Student: The target is Cmr5, a CRISPR type III-B/RAMP module-associated protein from Pyramidobacter.

Target sequence: MLTNGQKMARAAFTAVKKVCAGGKYEDYKRFALSFPCLIHSCGLVQAATFADAKGQTKYLEGLQEVLQNVETGCSDDLVASAREADLKEYMRLSRRALEAAAWIKRCCESLDGAENGGPR

Starting minibinder: GAREAFEELARILGPEAREVFEAAEDLPSASHLEEFFVSFVQHLALRVLTLRDDPEEVERYRRAQRVLRRHADDIEELIAEARRREAS

This is the structural model for those sequences.
């Protein structure tokens, strides 16, 4: 039986591998390594708005795919979902998004384990 | 102005926060801009509530709340300007 963490980890690896296969991985990795901190300091809506403004479309798509694998009712537009949520739903979504972002970060670190690691 | 608030928030939350809040000015509608700031207020409240065992972190987020209160009129004007542009 898969836990939510195991489902997220599998989805995160899938999302990261898609970017590796498609190129532009270094920019994606730098962004993915910093995103959990942005959620903590500024908030989910704020971090996701920034990702969209910076054209980090592949990152947002991956994050949404990870969330959709474990969160019933998660839309295919994370930014809109976070903006529209009431407080209880926002807290759940924010916690789940932070977990998903942390798994994506870990996957990036794992793929480059034999190479230089970036800042946290 | 609102830019002064963003600079103060960056000193409190970290330098990346400035770019985050500047990105809000490019949001496609006044409604999105308003929701952006409402969610930020909710986030600060959440951080203060969940970090009660870490007084230094609680004080950091309480300082951010005070910045928003001091600049409430500037933020409201930023939103009002966006609404005026949409009404034209």
């Amino acid at each position: 039986m898969l836990t939510n963490g195991q489902k997220m980890a599998r989805a995160a690896f899938t999302a990261v591998k898609k970017v590796c296969a498609g190129g532009k991985y270094e920019d994606y990795k730098r962004f993915a390594l910093s995103f959990p901190c942005l959620i903590h300091s500024c908030g989910l809506v704020q971090a996701a708005t920034f990702a969209d403004a910076k054209g980090q479309t592949k990152y947002l798509e991956g994050l949404q795919e990870v969330l959709q694998n474990v969160e019933t009712g998660c839309s295919d537009d994370l930014v809109a979902s976070a903006r529209e949520a009431d407080l209880k739903e926002y807290m759940r979504l924010s916690r789940r998004a932070l977990e998903a972002a942390a798994w994506i970060k870990r996957c990036c670190e794992s793929l480059d384990g034999a190479e230089n690691g970036g800042p946290r | 102005g609102a830019r002064e608030a963003f600079e103060e928030l960056a000193r409190i939350l970290g330098p990346e926060a400035r770019e985050v809040f500047e990105a809000a000015e490019d949001l496609p509608s006044a409604s999105h801009l308003e929701e952006f700031f409402v969610s930020f207020v909710q986030h600060l409240a959440l951080r203060v509530l969940t970090l009660r065992d870490d007084p230094e972190e609680v004080e950091r987020y309480r300082r951010a709340q005070r910045v928003l209160r001091r600049h409430a009129d500037d933020i409201e004007e930023l939103i009002a300007e966006a609404r005026r542009r949409e009404a034209s």

All structures and binding effects here are computed predictions, not experimental measurements.

What does Glu19Thr do to the binder?

Tutor: Computed binding goes down. Position 19, in helix 2, rests against the target's Phe50 with either side chain, but the binder's His32 loses its hydrogen bond to the target's Arg83. Losing the negative charge may matter, though the local contacts don't show why. The starting design remains the baseline.

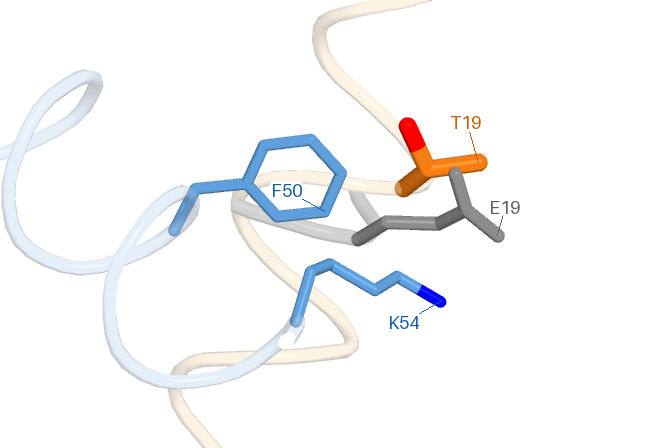
Glu19Thr near the target's Phe50 and Lys54, with the old side chain in gray, the new one in orange and target residues in blue. Here and below, any dashes link polar atoms that lie close in one sampled model; a bond that most other predictions lack is treated as absent in the text.

Student: What about Glu19Asp, Ser39Gly and Tyr61Trp together?

Tutor: This mutant is a far poorer predicted binder, with no reliable bound arrangement. In the baseline, Ser39 in helix 3 hydrogen-bonds to the target's Gln46, and Tyr61 in helix 4 to the backbone of the target's His40. Glycine removes a hydroxyl and tends to weaken helices, while tryptophan adds bulk, but no single cause can be picked out.

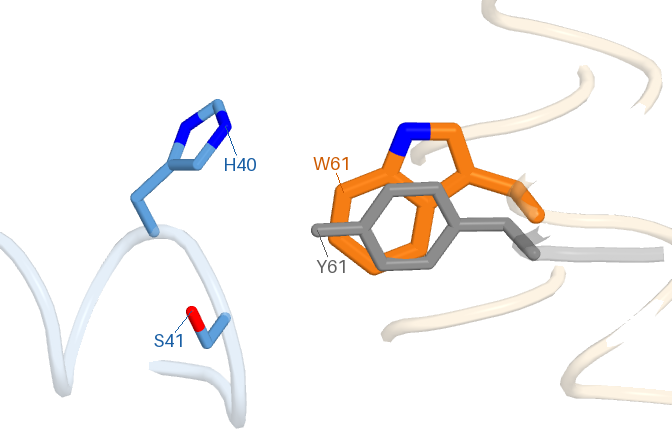
Tyr61Trp beside the target's His40 and Ser41.

Student: And Glu25Leu with Arg47Gln?

Tutor: Computed binding goes up, making this the new baseline. Position 25 has no lasting target contact before or after. In helix 3, Gln47 keeps arginine's hydrogen bonds to the target's His40 and its backbone, while giving up the packing. A shorter, neutral amide apparently suffices, although either substitution could supply the gain.

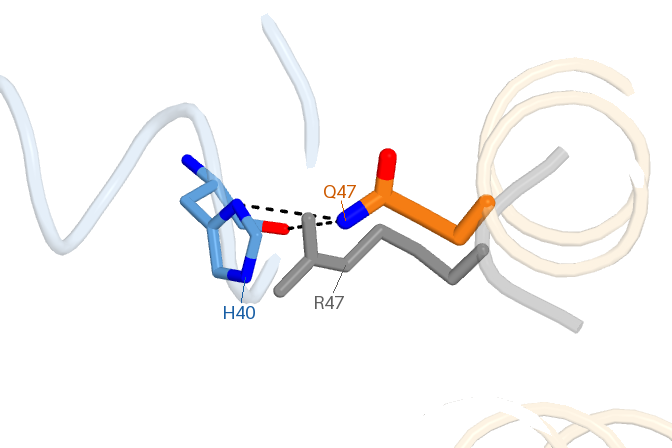
Arg47Gln beside the target's His40.

Student: How does Pro28Leu fare?

Tutor: It is expected to help, and it is carried forward. Proline, in the loop after helix 2, makes no lasting contact, whereas leucine lies against the target's Thr49. The neighboring Leu27 moves from Thr49 to the target's Asp52 and Ala53. The gain plausibly comes from covering more surface with nonpolar side chains.

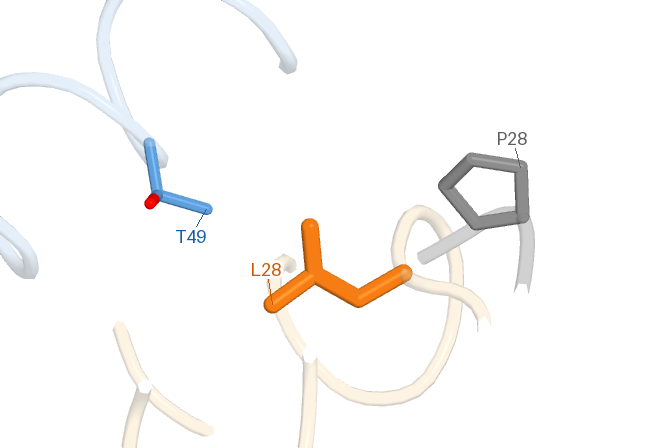
Pro28Leu beside the target's Thr49.

Student: Suppose we combine Leu13Ile, Glu16Leu, Ala24Leu and Tyr61Asn.

Tutor: Computed binding drops steeply, and the placement becomes uncertain. In the baseline, Leu13 in helix 1 and Tyr61 both lean on the target's Ser41, while Glu16 and Ala24 only graze its Leu38 and Thr49, respectively. Leucine might crowd position 24, or asparagine might leave a gap at 61; this mutant can't separate those possibilities.

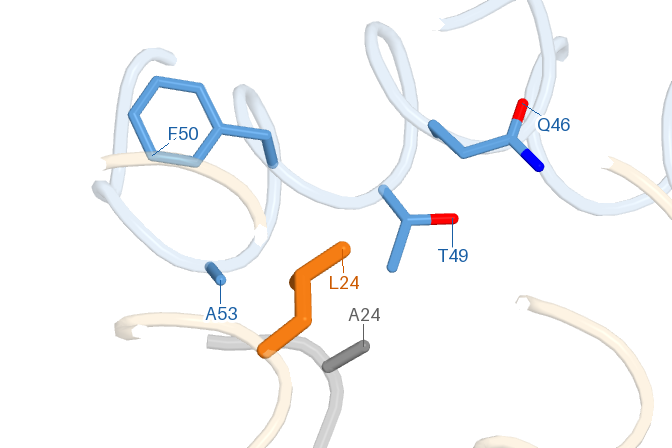
Ala24Leu near the target's Gln46, Thr49, Phe50 and Ala53.

Student: What happens with Val38Arg, Ser39Thr and Gln42Leu?

Tutor: They make a better predicted binder, which becomes the baseline. All lie in helix 3. Arg38 reaches the target backbone at Arg83 and Ala85 with hydrogen bonds that valine's side chain cannot form. Thr39 keeps serine's contacts with the target's Val45 and Gln46 and adds packing against Arg83. Leu42 meets the target's nonpolar Leu87, where glutamine had no steady contact in the baseline. The binder's His43 also picks up the target's Tyr90. Any of these could contribute.

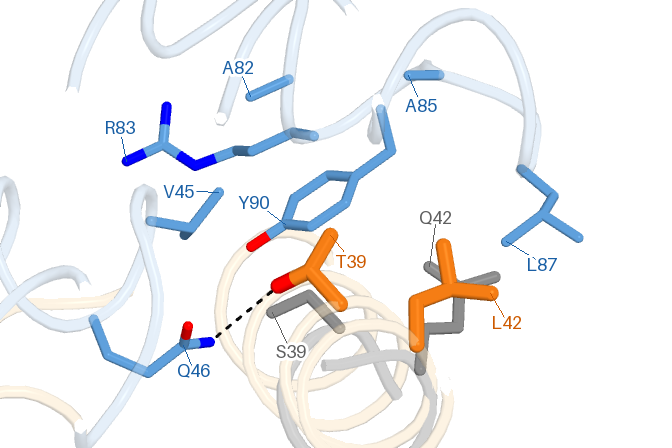
Ser39Thr and Gln42Leu near the target's Val45, Gln46, Arg83, Leu87 and Tyr90.

Student: What about Ile12Val and Asp26Arg?

Tutor: Computed binding is essentially unchanged, so the baseline stays. Position 12 has no steady contact either way, and Arg26 merely brushes the target's Ala53, which may explain why reversing that charge matters little here.

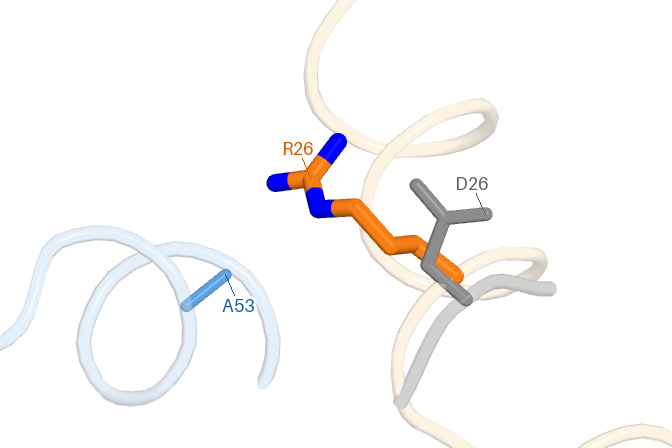
Asp26Arg near the target's Ala53.

Student: And Asp26Arg paired with Leu46Tyr?

Tutor: That pair is expected to hurt. Arg26 makes no lasting contact. Leu46, in helix 3, sits against the target's Tyr90 and Met91, but tyrosine meets its Cys37 and His40 instead. Since Asp26Arg was tolerated in the previous mutant, the likelier culprit is a large, polar-tipped ring that fits leucine's nonpolar patch poorly.

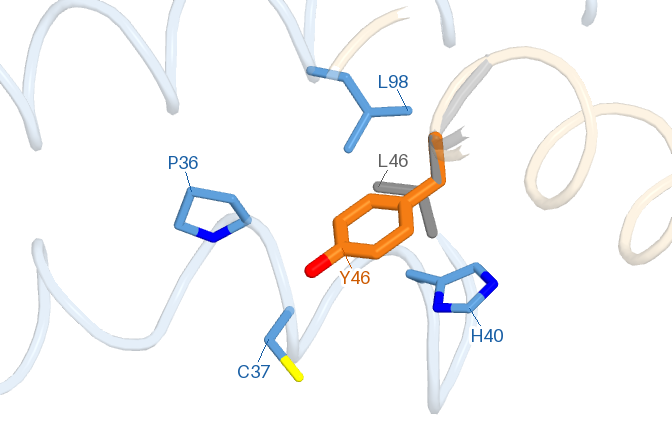
Leu46Tyr near the target's Cys37 and His40, with the old binder laid onto the new pose.

Student: What do Leu13Gln, Ala24Met, Thr39Ile and Phe40Tyr do?

Tutor: Computed binding falls a long way. Gln13 gains a backbone hydrogen bond with the target's Ser41, and Met24 packs against its Thr49 and Phe50. But Ile39 lacks the hydroxyl that bonds to the target's Gln46, and Tyr40 keeps phenylalanine's contact with Cys42 while losing Gln46. The binder's Leu28 and Phe36 also leave Thr49. The new contacts seem not to offset the disruption around the target's Gln46, though no substitution is isolated.

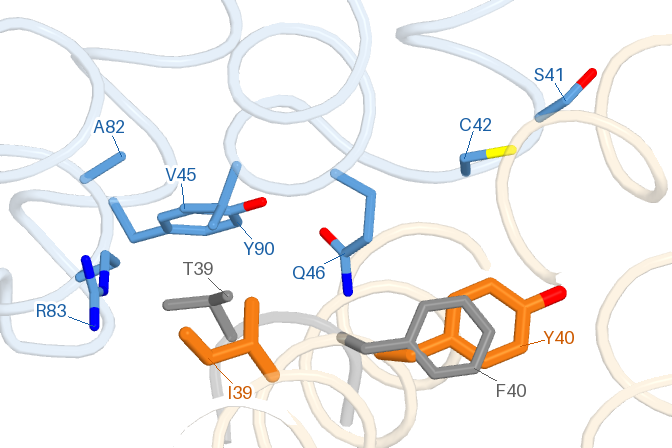
Thr39Ile and Phe40Tyr near the target's Cys42, Val45, Gln46 and Arg83.

Student: How about Leu13Ile, Ala23Leu, Arg38Glu and Tyr61Ala?

Tutor: Computed binding holds about level, and the baseline is kept. Glu38 and Ala61 lose their predecessors' target contacts. Meanwhile Ile13 meets the target's Cys42, Leu23 covers its Phe50 and Ala53, and the binder's Glu19 forms a salt bridge with its Lys54. Gains may balance losses, but neither Arg38 nor Tyr61 appears indispensable.

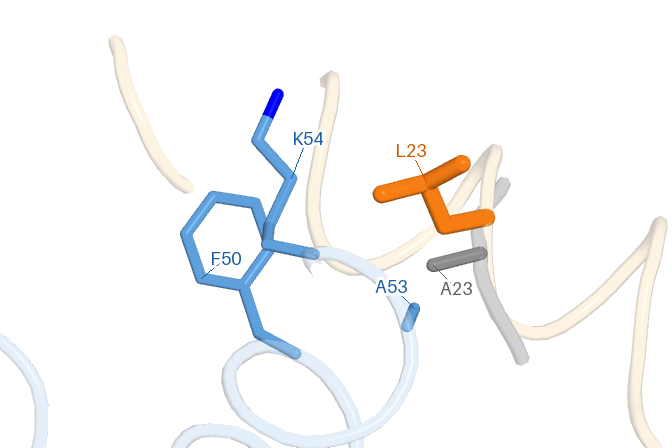
Ala23Leu near the target's Phe50, Ala53 and Lys54.

Student: What does Tyr61Phe do alone?

Tutor: It leaves computed binding about where it was, and is not adopted. Removing the hydroxyl costs the hydrogen bond to the target's His40 backbone, but the ring packs against His40 and Ser41. The binder's Glu57 now hydrogen-bonds to His40, and its Leu13 backbone to Ser41, perhaps compensating.

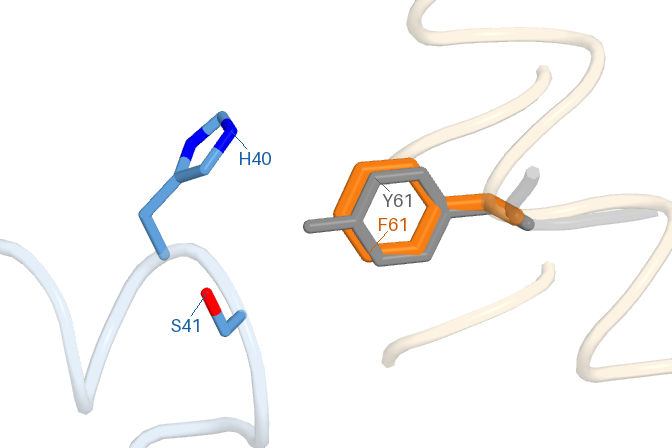
Tyr61Phe beside the target's His40 and Ser41.

Student: And Ala17Arg, Leu27Glu, Glu35Trp and Arg38Trp?

Tutor: No real change in computed binding, so the baseline stands. Arg17 reaches the target's Leu38, Ser41 and Cys42. Trp35 spreads over its Val45, Val79, Ala82 and Arg83, where glutamate met only Arg83. However, Trp38 loses arginine's hydrogen bonds, and Glu27 gives up the target's Asp52, perhaps through charge repulsion. Bigger side chains bring new contacts here without a net benefit.

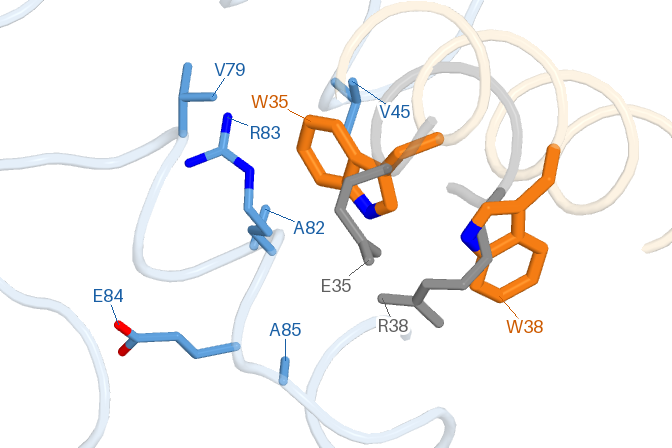
Glu35Trp and Arg38Trp near the target's Val45, Val79, Ala82, Arg83 and Ala85.

Student: What about Glu19Asp by itself?

Tutor: The predicted effect is neutral, and Glu19 stays. Aspartate still rests against the target's Phe50. Since threonine fared worse, on an earlier baseline, charge may matter more than length, possibly because the target's Lys54 is nearby.

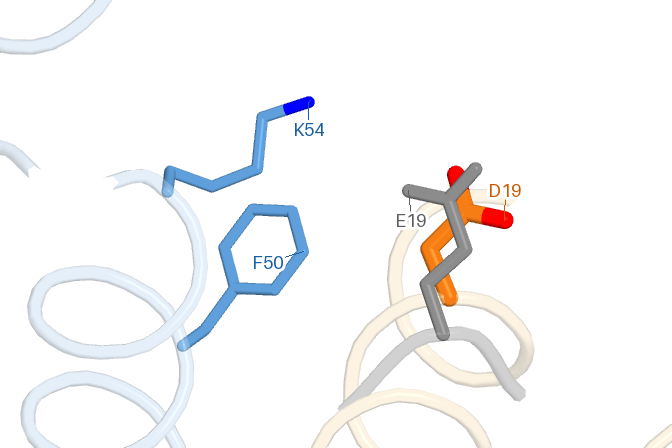
Glu19Asp near the target's Phe50 and Lys54.

Student: What follows from Arg38Phe, Phe40Tyr, His43Ser and Glu57Ser?

Tutor: A much poorer predicted binder, with no trustworthy pose. In the baseline, His43 hydrogen-bonds to the target backbone at His40 and Gly43 and packs against Cys42, Gly43 and Tyr90. Serine is probably too short to do all that. Phe40Tyr also appears in another heavy loss, so both are suspects. Arg38 has been replaced before without net harm, and Glu57 only skims the target's His40.

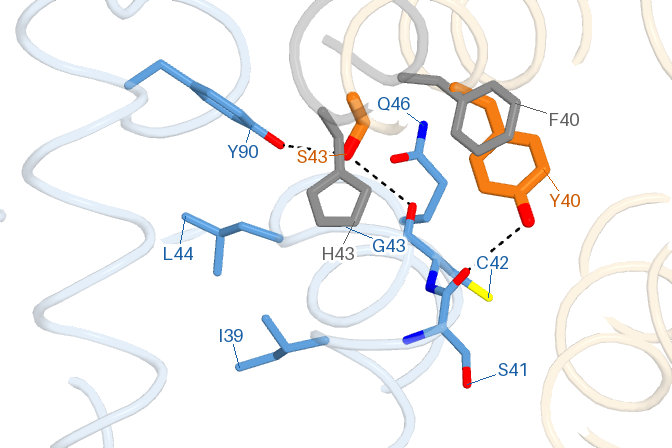
His43Ser and Phe40Tyr near the target's Cys42, Gly43, Gln46 and Tyr90.

Student: How do Leu28Pro, Glu35Ala and Val41Pro fare?

Tutor: Computed binding goes down. Restoring proline at 28 undoes an earlier gain and removes that residue's contact with the target's Thr49. Ala35 still touches the target's Arg83, but without a complementary charge. Position 41 has no steady contact either way, yet proline could distort helix 3. The blame can't be divided.

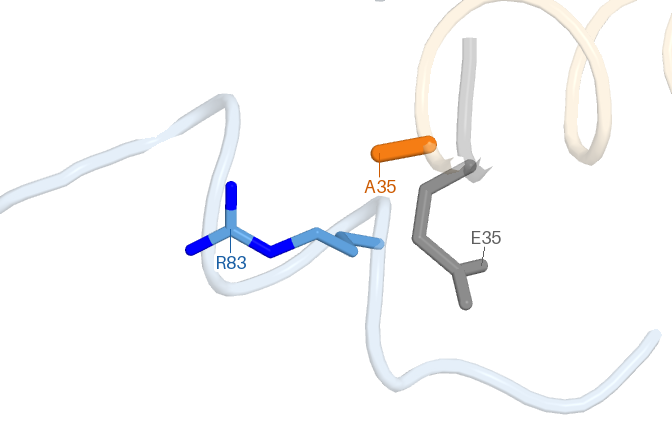
Glu35Ala beside the target's Arg83.

Student: What about Ile12Val, Leu27Ile, Pro55Glu and Tyr61Phe?

Tutor: Together they are expected to help, and they form the new baseline. Ile27 packs against the target's Thr49 and Ala53, where leucine met Asp52 and Ala53. Phe61 lies against its His40 and Ser41, while positions 12 and 55 make no lasting contact. Elsewhere, the binder's Ala23 meets the target's Phe50, and His32 hydrogen-bonds to Arg83. Ile12Val and Tyr61Phe both appeared in neutral mutants, so a better fit at 27 or a steadier helix 4 without proline may be responsible, though neither is tested alone.

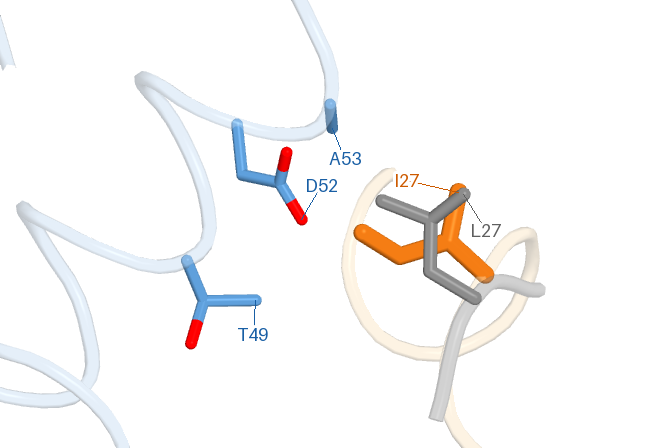
Leu27Ile near the target's Thr49, Asp52 and Ala53.

Student: And Phe36Trp, Leu42Val and His43Arg?

Tutor: Computed binding goes down sharply, and the binder has no dependable placement. In the baseline, Phe36 lies on the target's Gln46 and Thr49, Leu42 on its Leu87 and Tyr90, and His43 against its backbone around Gly43. Tryptophan may be too wide, valine too short or arginine too long for these sites.

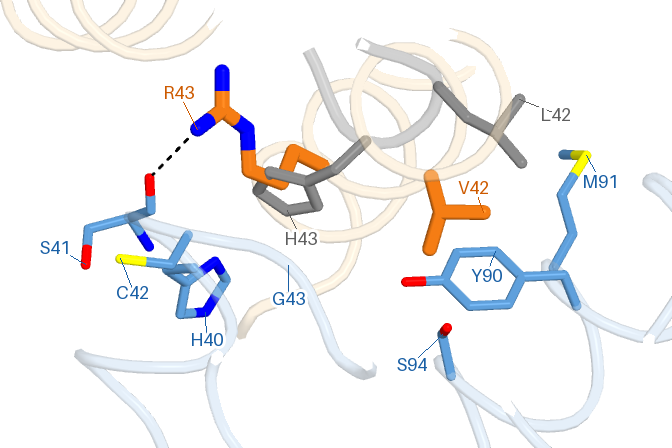
His43Arg and Leu42Val near the target's His40, Cys42, Gly43 and Tyr90.

Student: What of Phe36Leu, Thr39Phe, His43Val and Leu46Phe?

Tutor: This is a far poorer predicted binder too, and its pose is uncertain. Phe39 and Val43 cannot make the side-chain hydrogen bonds of threonine and histidine. Position 36 loses its ring, and a ring replaces the leucine nestled against the target's Leu87, Tyr90 and Met91. Nonpolar side chains alone seem insufficient for this face, although the individual effects are unknown.

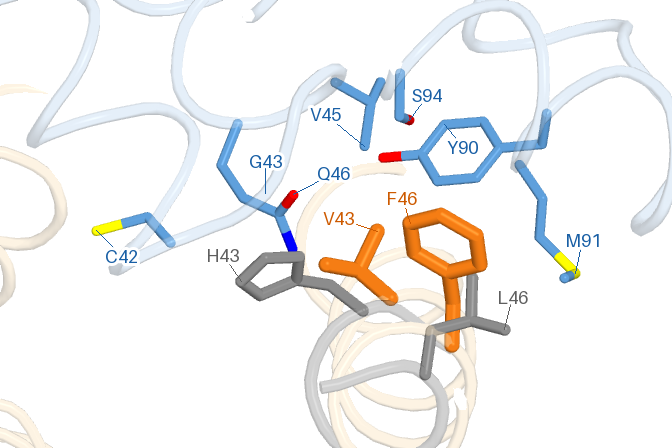
His43Val and Leu46Phe near the target's Cys42, Gly43, Tyr90 and Met91.

Student: Which design comes out best overall?

Tutor: The one carrying Ile12Val, Glu25Leu, Leu27Ile, Pro28Leu, Val38Arg, Ser39Thr, Gln42Leu, Arg47Gln, Pro55Glu and Tyr61Phe. It is a far better predicted binder than the start, with a confidently modelled interface.

Its sequence: GAREAFEELARVLGPEAREVFEAALDILSASHLEEFFRTFVLHLALQVLTLRDDEEEVERFRRAQRVLRRHADDIEELIAEARRREAS

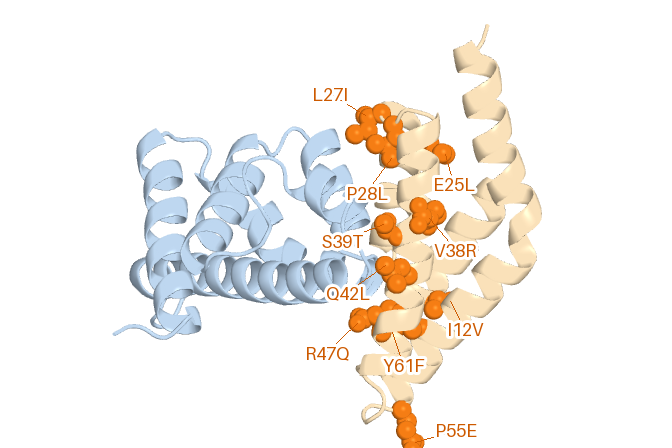
The final complex, with the target in pale blue, the binder in pale orange and side chains that differ from the start as orange spheres.

Student: So what does this target want from a binder?

Tutor: The predictions favor a helix 3 that mixes packing with well-placed hydrogen bonds. The binder's Phe36 and Phe40 pack against the target's Gln46, and a small hydroxyl-bearing residue at 39 bonds to it. His43 engages the target backbone from His40 to Gly43, and Gln47 bonds to His40. Leucines at 42 and 46 cover the target's Leu87, Tyr90 and Met91 patch, while His32 and Glu35 meet its Arg83.

Around that core, they favor nonpolar residues at binder positions 27 and 28 against the target's Thr49, Val20 and Ala23 against its Phe50, and an acidic residue at 19. Positions 38 and 61 are more forgiving, and Arg38 has no steady contact in the final model.

They disfavor proline at 28, threonine at 19 and probably aromatic rings at 46. Every mutant that replaces Phe36, Phe40 or His43, or removes the hydroxyl at 39, is a much poorer predicted binder. Those substitutions always come with others, so the warning is firmer for the group than for any one position.